Substitutions in an antibody Fv modelled against a DUF7661 protein

The target is a DUF7661 domain-containing protein from Gammaproteobacteria, possibly a single domain of it: MKFDIYGRKILEVVRSNGEWLALYPGSGGTKRKAEDIVIPEHLSEDELEEYIADVFHEWATPERSEVRRV

The starting Fv, numbered sequentially along each chain, is: VH: QVQLQESGPGLVKPSETLSLTCTVSGGSIRFFSKSWVRQPPGKGLEWIGYIDYNGKTDYNPSLKSRLTISVDMSKSQFSLTLSSATAADTAVYYCAREQPLYGNGGLAYWGQGTLVTVSS VL: DIVMTQSPLSLPVTPGEPASISCRSSQSLLNSRGYSALAWYLQKPGQSPQLLIYLASKRASGVPDRFSGSGSGTDFTLKISRVEAEDVGVYYCMQYLQTPYTFGQGTRLEIK

A model of the two together, with the target as the first chain:
């Protein structure tokens, strides 16, 4: 799953070993662990968008006010 | 932008219950811990307690026997009650919510504060 | 309870000069992810506290880069590289590693 966070970054979220793994695109097409977010393992898939929106809500602007699944 | 606002009576009689509500807007009330903090006039800050996303509370031991924190998700509000009020409970009361950056970002969002005076 | 001790408690500063505030905890604030759960707040006269620094060294959104936090474990420092008139107020450190969360006594910064 991928989320466009207020037009600032794309976050990839993967369910792995009973946990949520959050990743950013890295140099040369590699992915790196997103250290600025910790996603609780008990969150359901349909709670992820609201959670991500709240974690990063300071990135919102009047022109880019949403987190969107892409 | 997450915004918090305290509401409740500014004057409470001794032995009665102090009751305050915090309304959260511009962000979720669900996922992050929500705290109360107080400051007696001219003095330092005292953390009162919090309620987390599971409804679990943790209270400052100094107040635990008189304290209840609760949440009403349908109204985007969380509340404080402090029973058996005394003059020592006179303070500015703040509600605050954590920021979750790096999993543990401290109390980042604060209300403007409301003075509660305990007096006959 | 983790006891937080600030020094100095009063800090008169000439505008344009640096300032430094120390905070010491009675036990380590290091969390399981390798961050120290220490925050710095400024309370300007008549206002609510505002977060300046979290996790010992990370600047909160909108905080000028003249503010910096450092330290680890039990010893922490807030520095202001060049004090401005708007920096007047009471500075608090707070530990949020474990409940009850506890504040230092406050450091009153004033222009002399």
């Amino acid at each position: 799953m991928k989320f466009d966070i207020y037009g600032r970054k794309i976050l990839e979220v993967v369910r792995s070993n009973g946990e949520w793994l959050a990743l950013y695109p890295g140099s040369g097409g590699t992915k790196r662990k997103a250290e600025d977010i910790v996603i609780p393992e008990h969150l359901s898939e349909d709670e992820l968008e609201e959670y991500i929106a709240d974690v990063f809500h300071e990135w919102a602007t009047p022109e880019r006010s949403e987190v969107r699944r892409v | 932008q997450v915004q918090l606002q305290e509401s409740g009576p500014g004057l409470v009689k001794p032995s009665e219950t102090l009751s305050l509500t915090c309304t959260v807007s511009g962000g979720s009330i669900r996922f992050f811990s929500k705290s109360w903090v107080r400051q007696p006039p001219g003095k330092g800050l005292e953390w009162i307690g919090y309620i987390d996303y599971n409804g679990k509370t943790d209270y400052n031991p100094s107040l635990k026997s008189r304290l209840t924190i609760s949440v009403d998700m349908s109204k985007s509000q969380f509340s404080l009650t402090l029973s058996s009020a005394t003059a020592a409970d006179t303070a500015v009361y703040y509600c605050a919510r954590e920021q979750p950056l790096y999993g543990n970002g401290g109390l980042a969002y604060w209300g403007q504060g409301t003075l509660v005076t305990v007096s006959s | 309870d983790i006891v937080m001790t600030q020094s100095p408690l009063s800090l008169p500063v000439t505008p344009g000069e640096p300032a430094s505030i120390s905070c010491r905890s009675s036990q380590s604030l290091l969390n399981s992810r390798g961050y120290s759960a220490l925050a710095w707040y400024l309370q300007k006269p008549g206002q609510s506290p505002q977060l300046l620094i979290y996790l010992a060294s990370k600047r909160a959104s909108g905080v000028p880069d003249r503010f910096s936090g450092s330290g680890s474990g039990t010893d922490f420092t807030l520095k202001i590289s060049r004090v401005e008139a708007e920096d007047v107020g009471v500075y608090y450190c707070m530990q949020y590693l474990q409940t009850p969360y506890t504040f230092g006594q406050g450091t009153r910064l004033e222009i002399k």

Every structure and outcome here is a computed prediction, not a laboratory measurement.

The first mutant combines heavy F31P/Y53F/Y102G with light S61Y. In the starting template, heavy F31 lies against target L43, E47, E50 and Y51, heavy Y53 hydrogen-bonds to target H42, heavy Y102 rests on target E35 and D36, and light S61 meets target E58. Predicted affinity falls sharply, and the mutant cannot be placed reliably. Removing the rings at heavy 31 and 102 may cost too much buried surface, though no substitution is isolated.

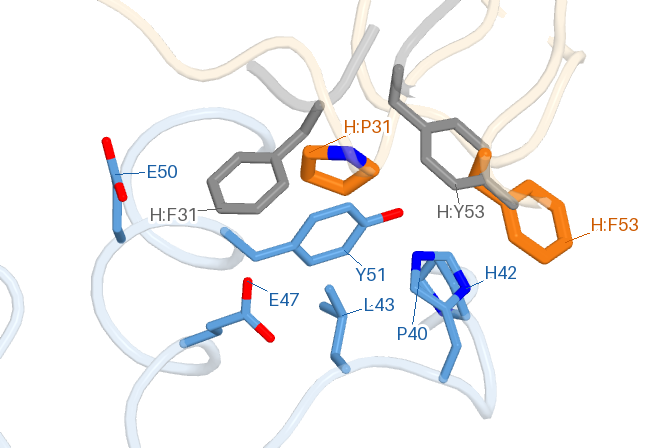
Heavy F31P/Y53F near target H42, L43 and Y51, with old side chains gray, new ones orange and target residues blue. Throughout, dashed lines are the polar contacts of just the one model drawn; the text counts only contacts that most of the models share.

Heavy Q99N shortens a CDR-H3 side chain that only grazes target E58. The predicted effect is neutral, so the template stays. The asparagine hydrogen-bonds to the backbone of target V55, while heavy Y102 leaves target E35 and D36 for E58. These gains and losses probably cancel.

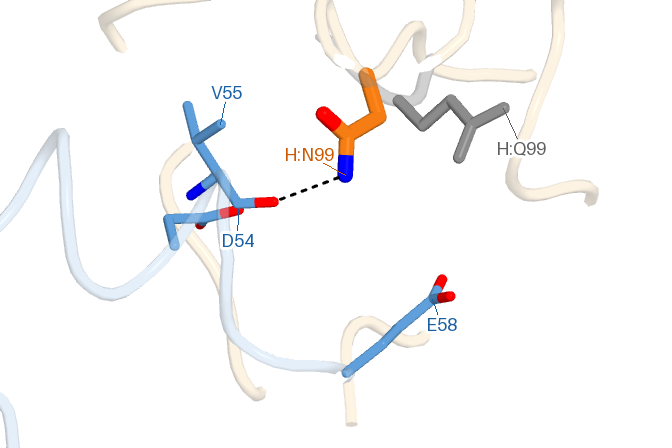
Heavy Q99N with target D54, V55 and E58.

Heavy G27I adds a side chain in CDR-H1, where glycine just brushes target D54. Predicted affinity rises, and this becomes the template. The isoleucine packs against target H57, taking over from heavy V2. Covering that ring apparently outweighs losing the backbone hydrogen bond between heavy S28 and target D54.

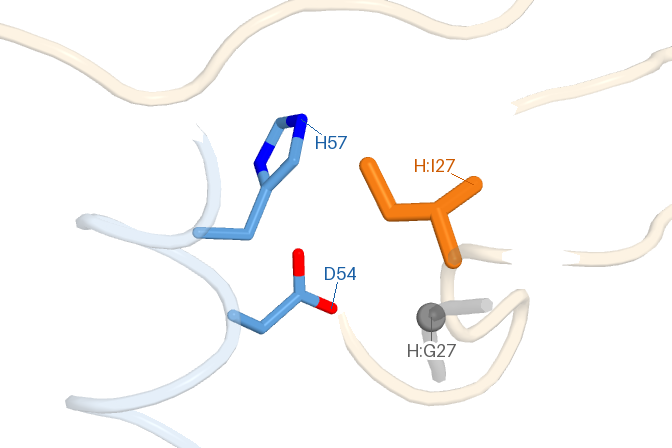
Heavy G27I with target D54 and H57.

Next is heavy R30K/F31V/L101K/Y102G. Heavy R30 forms salt bridges with target E47 and E50, and heavy L101 contacts target F56, while heavy F31 and Y102 sit much as before. The predicted effect is strongly negative, with no dependable binding mode. Lysine preserves the charge at heavy 30, so the loss of nonpolar packing elsewhere is the likelier cause.

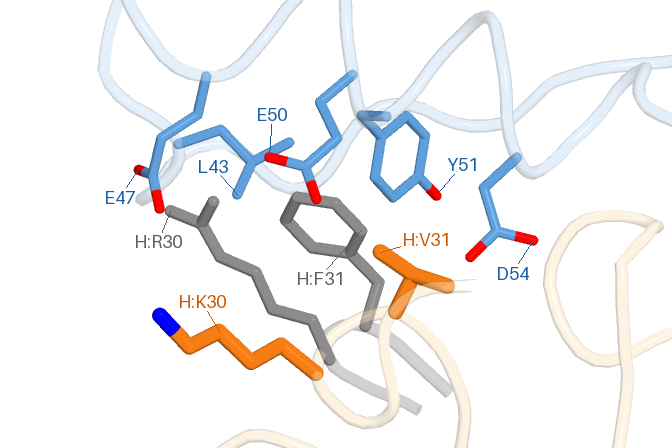
Heavy R30K/F31V, overlaid on the template's pose, with target L43, E47, E50 and Y51.

Heavy L101I alone changes the branching of the residue against target F56. Predicted affinity falls. The isoleucine lies on target D36 instead, and heavy F32 loses target V55. An aspartate is presumably a poorer partner for an aliphatic side chain in this version of the loop.

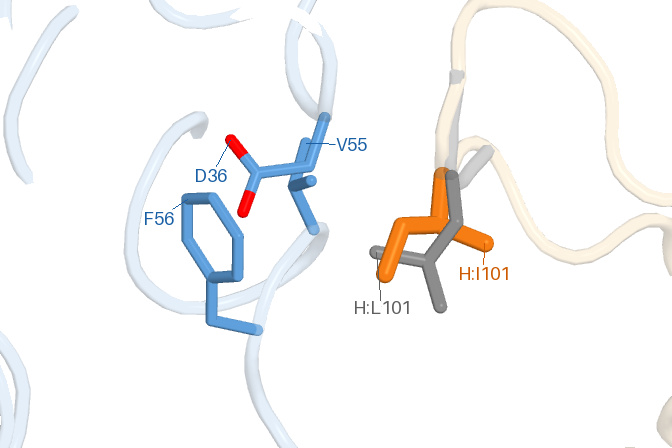
Heavy L101I with target D36, V55 and F56.

In heavy S28N/F31I/Y53H/Y102F, the serine being replaced skims target E50 and D54, and the aromatics cover target Y51, H42 and E35/D36, respectively. Here the predicted effect is very negative, and the orientation is uncertain. Even fairly conservative substitutions seem poorly tolerated together, but the blame cannot be divided.

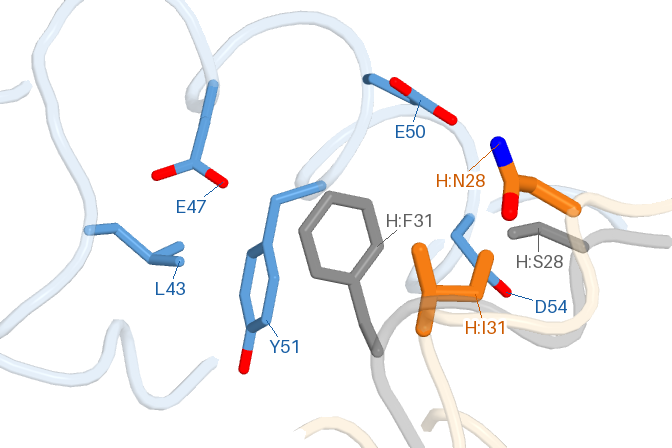
Heavy S28N/F31I, overlaid on the template's pose, with target E50, Y51 and D54.

Heavy I27R/F31K/F32V/Y109S alters residues along the target's helical face. Heavy I27 covers target H57, both phenylalanines meet target Y51, and heavy Y109 hydrogen-bonds to target H57 and E58. Predicted affinity falls steeply, and no convincing complex emerges. Positive charge might suit this acidic surface, but it evidently does not make up for so much lost packing.

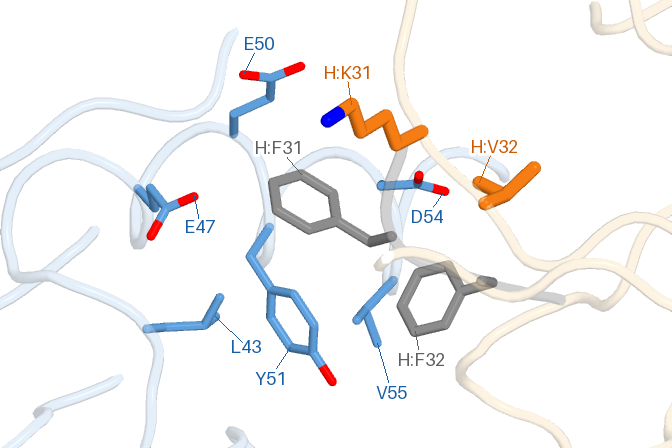
Heavy F31K/F32V, overlaid on the template's pose, with target L43, Y51 and V55.

Heavy R30K/P100N/L101I/N104S replaces the arginine paired with target E47 and E50, the proline on target V55, the leucine on target F56 and an asparagine with no stable contact. The predicted effect is strongly positive, and the template takes all four substitutions.

Heavy K30 keeps the salt bridges, N100 lightly touches target V38, Y51 and V55, and heavy S104 stays clear. Heavy V2 regains target H57 as heavy Y109 releases it. This time heavy I101 does reach target F56, perhaps because removing the neighbouring proline lets the loop settle differently. The contacts alone do not explain so large a gain.

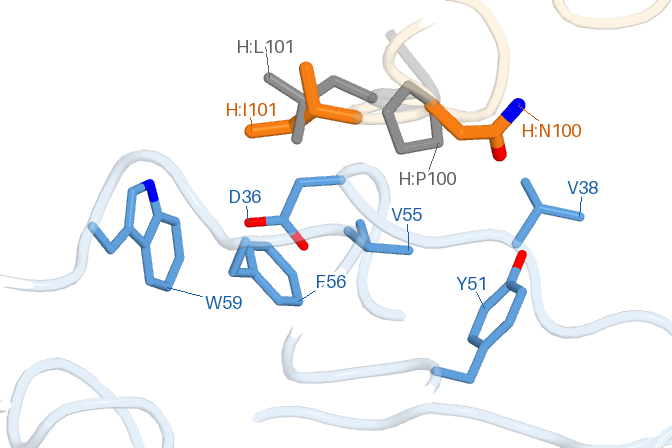
Heavy P100N/L101I with target V38, Y51, V55 and F56.

Heavy R97K/Q99N/N100L/G105T stays within CDR-H3. Heavy R97 forms a salt bridge with target D54, heavy N100 has only those glancing contacts, and heavy Q99 and G105 have no persistent partner. Predicted affinity rises, making this the new template.

Heavy L100 packs against target Y51 and V55, heavy N99 hydrogen-bonds to target E58, and light Y35 to target E35. Heavy K97 gives up the salt bridge, heavy T105 stays clear, and heavy F32 largely withdraws. The new packing and hydrogen bonds plausibly outweigh the losses, although credit belongs to the set.

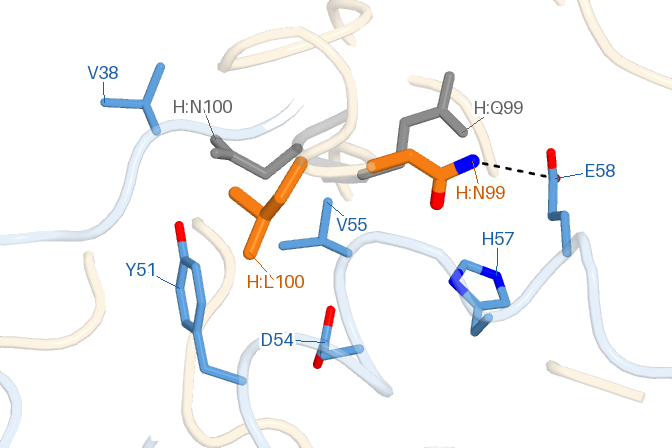
Heavy Q99N/N100L with target Y51, V55 and E58.

Heavy N99T exchanges the amide bonded to target E58 for a hydroxyl. The predicted effect is negative. Threonine only skirts target V55 and H57, probably lacking the reach to bond with the glutamate, and renewed packing of heavy Y109 on target H57 does not compensate.

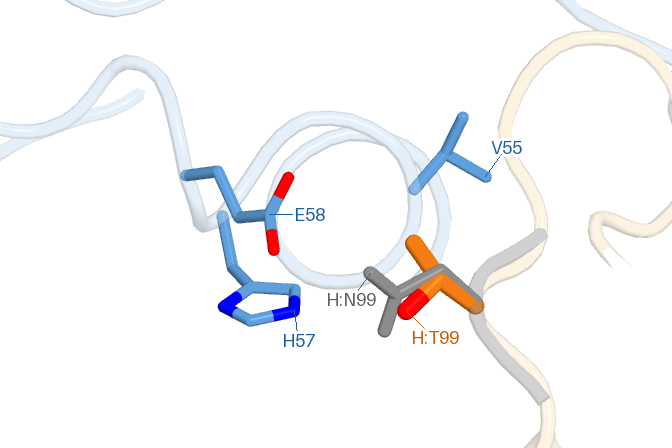
Heavy N99T with target V55, H57 and E58.

With heavy S28K/F32L/Y53I/N54A, the main contact involved is heavy Y53 on target H42; the others merely graze target E50, D54 or H42. Predicted affinity falls a long way. Heavy K28 gains a salt bridge to target E50, but heavy I53 shifts to target P40 and Y51, and heavy L32 has no lasting contact. Light R33 also comes near target K33. That repulsion and the uncovered histidine may both contribute.

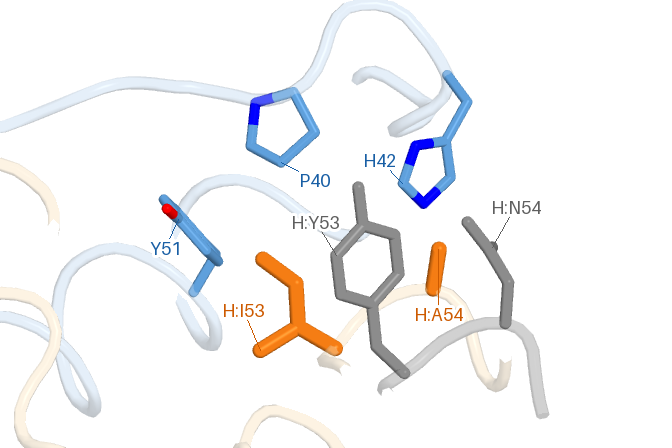
Heavy Y53I/N54A with target P40, H42 and Y51.

Heavy K30N/N99Y/L100M/Y102H changes the residues that hold target E47/E50, E58, Y51/V55 and E35/D36, respectively. The result is a large fall in predicted affinity, without a trustworthy pose. Asparagine cannot form salt bridges and tyrosine may crowd heavy position 99, but either explanation is conjecture.

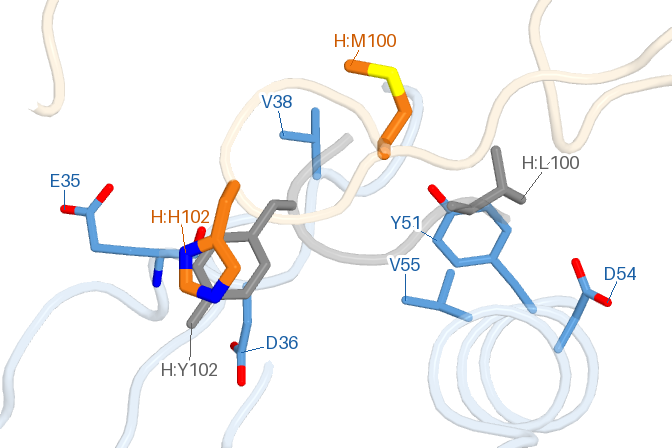
Heavy L100M/Y102H with target E35, D36, Y51 and V55.

Another mutant pairs heavy F32V/K97D with light R33Q/Y35S. The heavy residues lightly touch target D54 and H57, while light R33 lies against target V38 and light Y35 bonds to target E35. The predicted effect is severely negative, leaving the placement unresolved. Both charge changes make the antibody more negative against an acidic site, and serine is probably too short to replace the tyrosine.

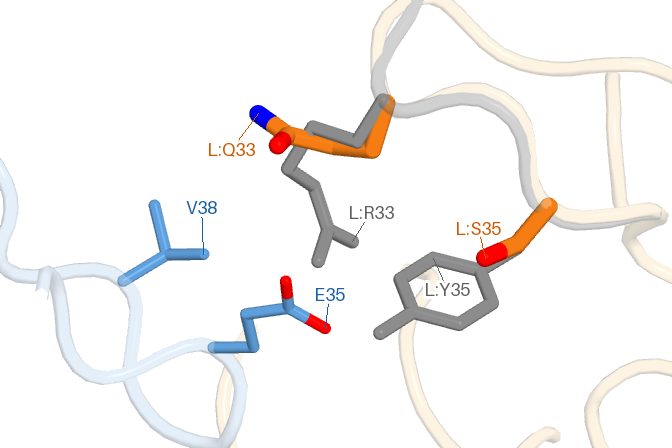
Light R33Q/Y35S, overlaid on the template's pose, with target E35 and V38.

Heavy S28N/N54G/L100I comes with light Y35S. Heavy S28 and N54 are peripheral, whereas heavy L100 covers target Y51 and V55 and light Y35 bonds to target E35. Predicted affinity falls heavily, and no reliable arrangement appears. The leucine and tyrosine, having the firmer contacts, seem the likelier losses.

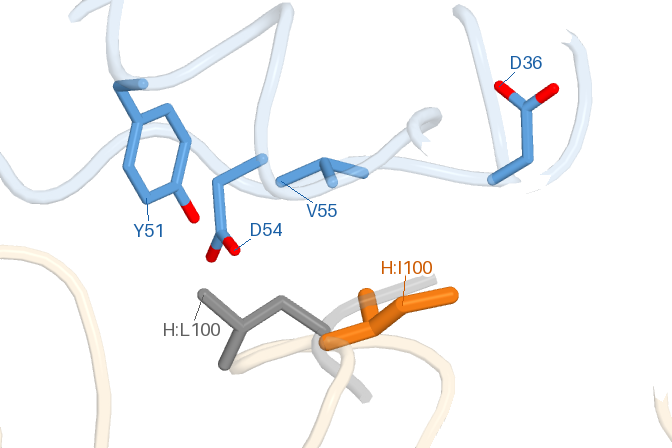
Heavy L100I with target Y51, D54 and V55.

Heavy N99T/L100K/Y102F/Y109F alters the hydrogen-bonding partners of target E58 at heavy 99 and 109, the leucine on target Y51 and V55, and the tyrosine on target E35 and D36. A strongly negative effect is predicted, again with an uncertain pose. Heavy N99T is already unfavorable alone, phenylalanine lacks tyrosine's hydroxyl, and lysine likely suits the nonpolar patch poorly.

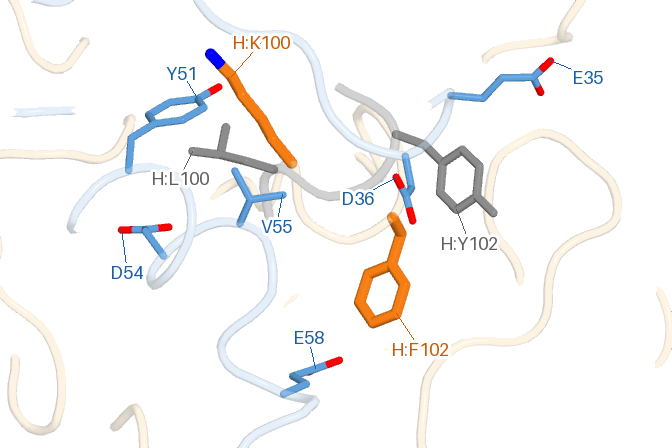
Heavy L100K/Y102F, overlaid on the template's pose, with target E35, D36, Y51 and V55.

Heavy L100I by itself swaps the leucine on target Y51 and V55 for its isomer. Predicted affinity falls sharply. Isoleucine touches the same residues and heavy Y109 gains target H57, so the contacts do not account for the drop. Branching next to the backbone may spoil the fit or strain the loop.

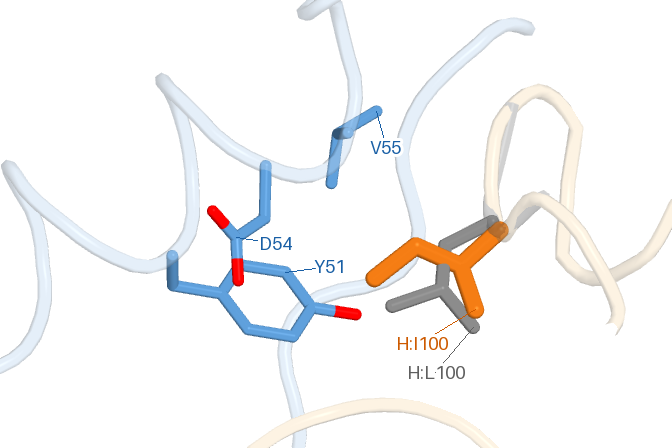
Heavy L100I with target Y51, D54 and V55.

The best design therefore carries heavy G27I/R30K/R97K/Q99N/P100L/L101I/N104S/G105T and an unchanged light chain. Its interface is modelled with confidence, and its predicted affinity is far above the start: VH: QVQLQESGPGLVKPSETLSLTCTVSGISIKFFSKSWVRQPPGKGLEWIGYIDYNGKTDYNPSLKSRLTISVDMSKSQFSLTLSSATAADTAVYYCAKENLIYGSTGLAYWGQGTLVTVSS VL: DIVMTQSPLSLPVTPGEPASISCRSSQSLLNSRGYSALAWYLQKPGQSPQLLIYLASKRASGVPDRFSGSGSGTDFTLKISRVEAEDVGVYYCMQYLQTPYTFGQGTRLEIK

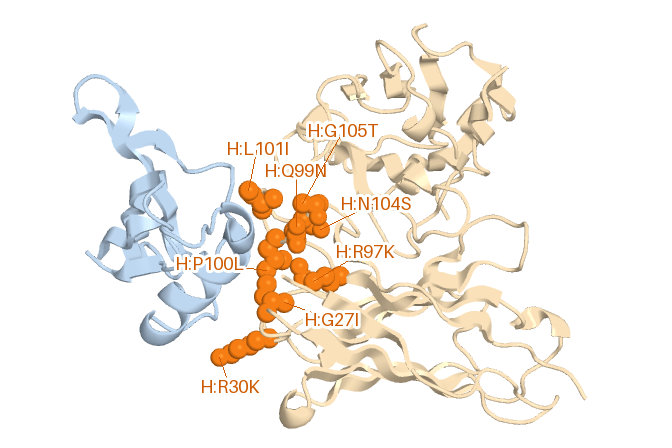
The final complex, with the target pale blue, the antibody pale orange and side chains that differ from the start as orange spheres.

For this target, the predictions favor nonpolar packing on the helical face with polar partners for the surrounding acids. Single substitutions give the clearest support: isoleucine at heavy 27 against target H57, leucine rather than isoleucine at heavy 100 against target Y51 and V55, and asparagine rather than threonine at heavy 99 for target E58. Heavy 101 appears to need an aliphatic side chain that reaches target F56, which isoleucine does only in the altered loop.

Less directly, they favor a positive charge at heavy 30 for target E47 and E50, and aromatics at heavy 31, 53 and 102 for target L43/Y51, H42 and E35/D36. Tyrosines at heavy 109 and light 35 bond to target E58 and E35, and light R33 covers target V38. The modelling argues against stripping these rings, putting charges in the packing positions or making the antibody more acidic, though that evidence comes from combined substitutions.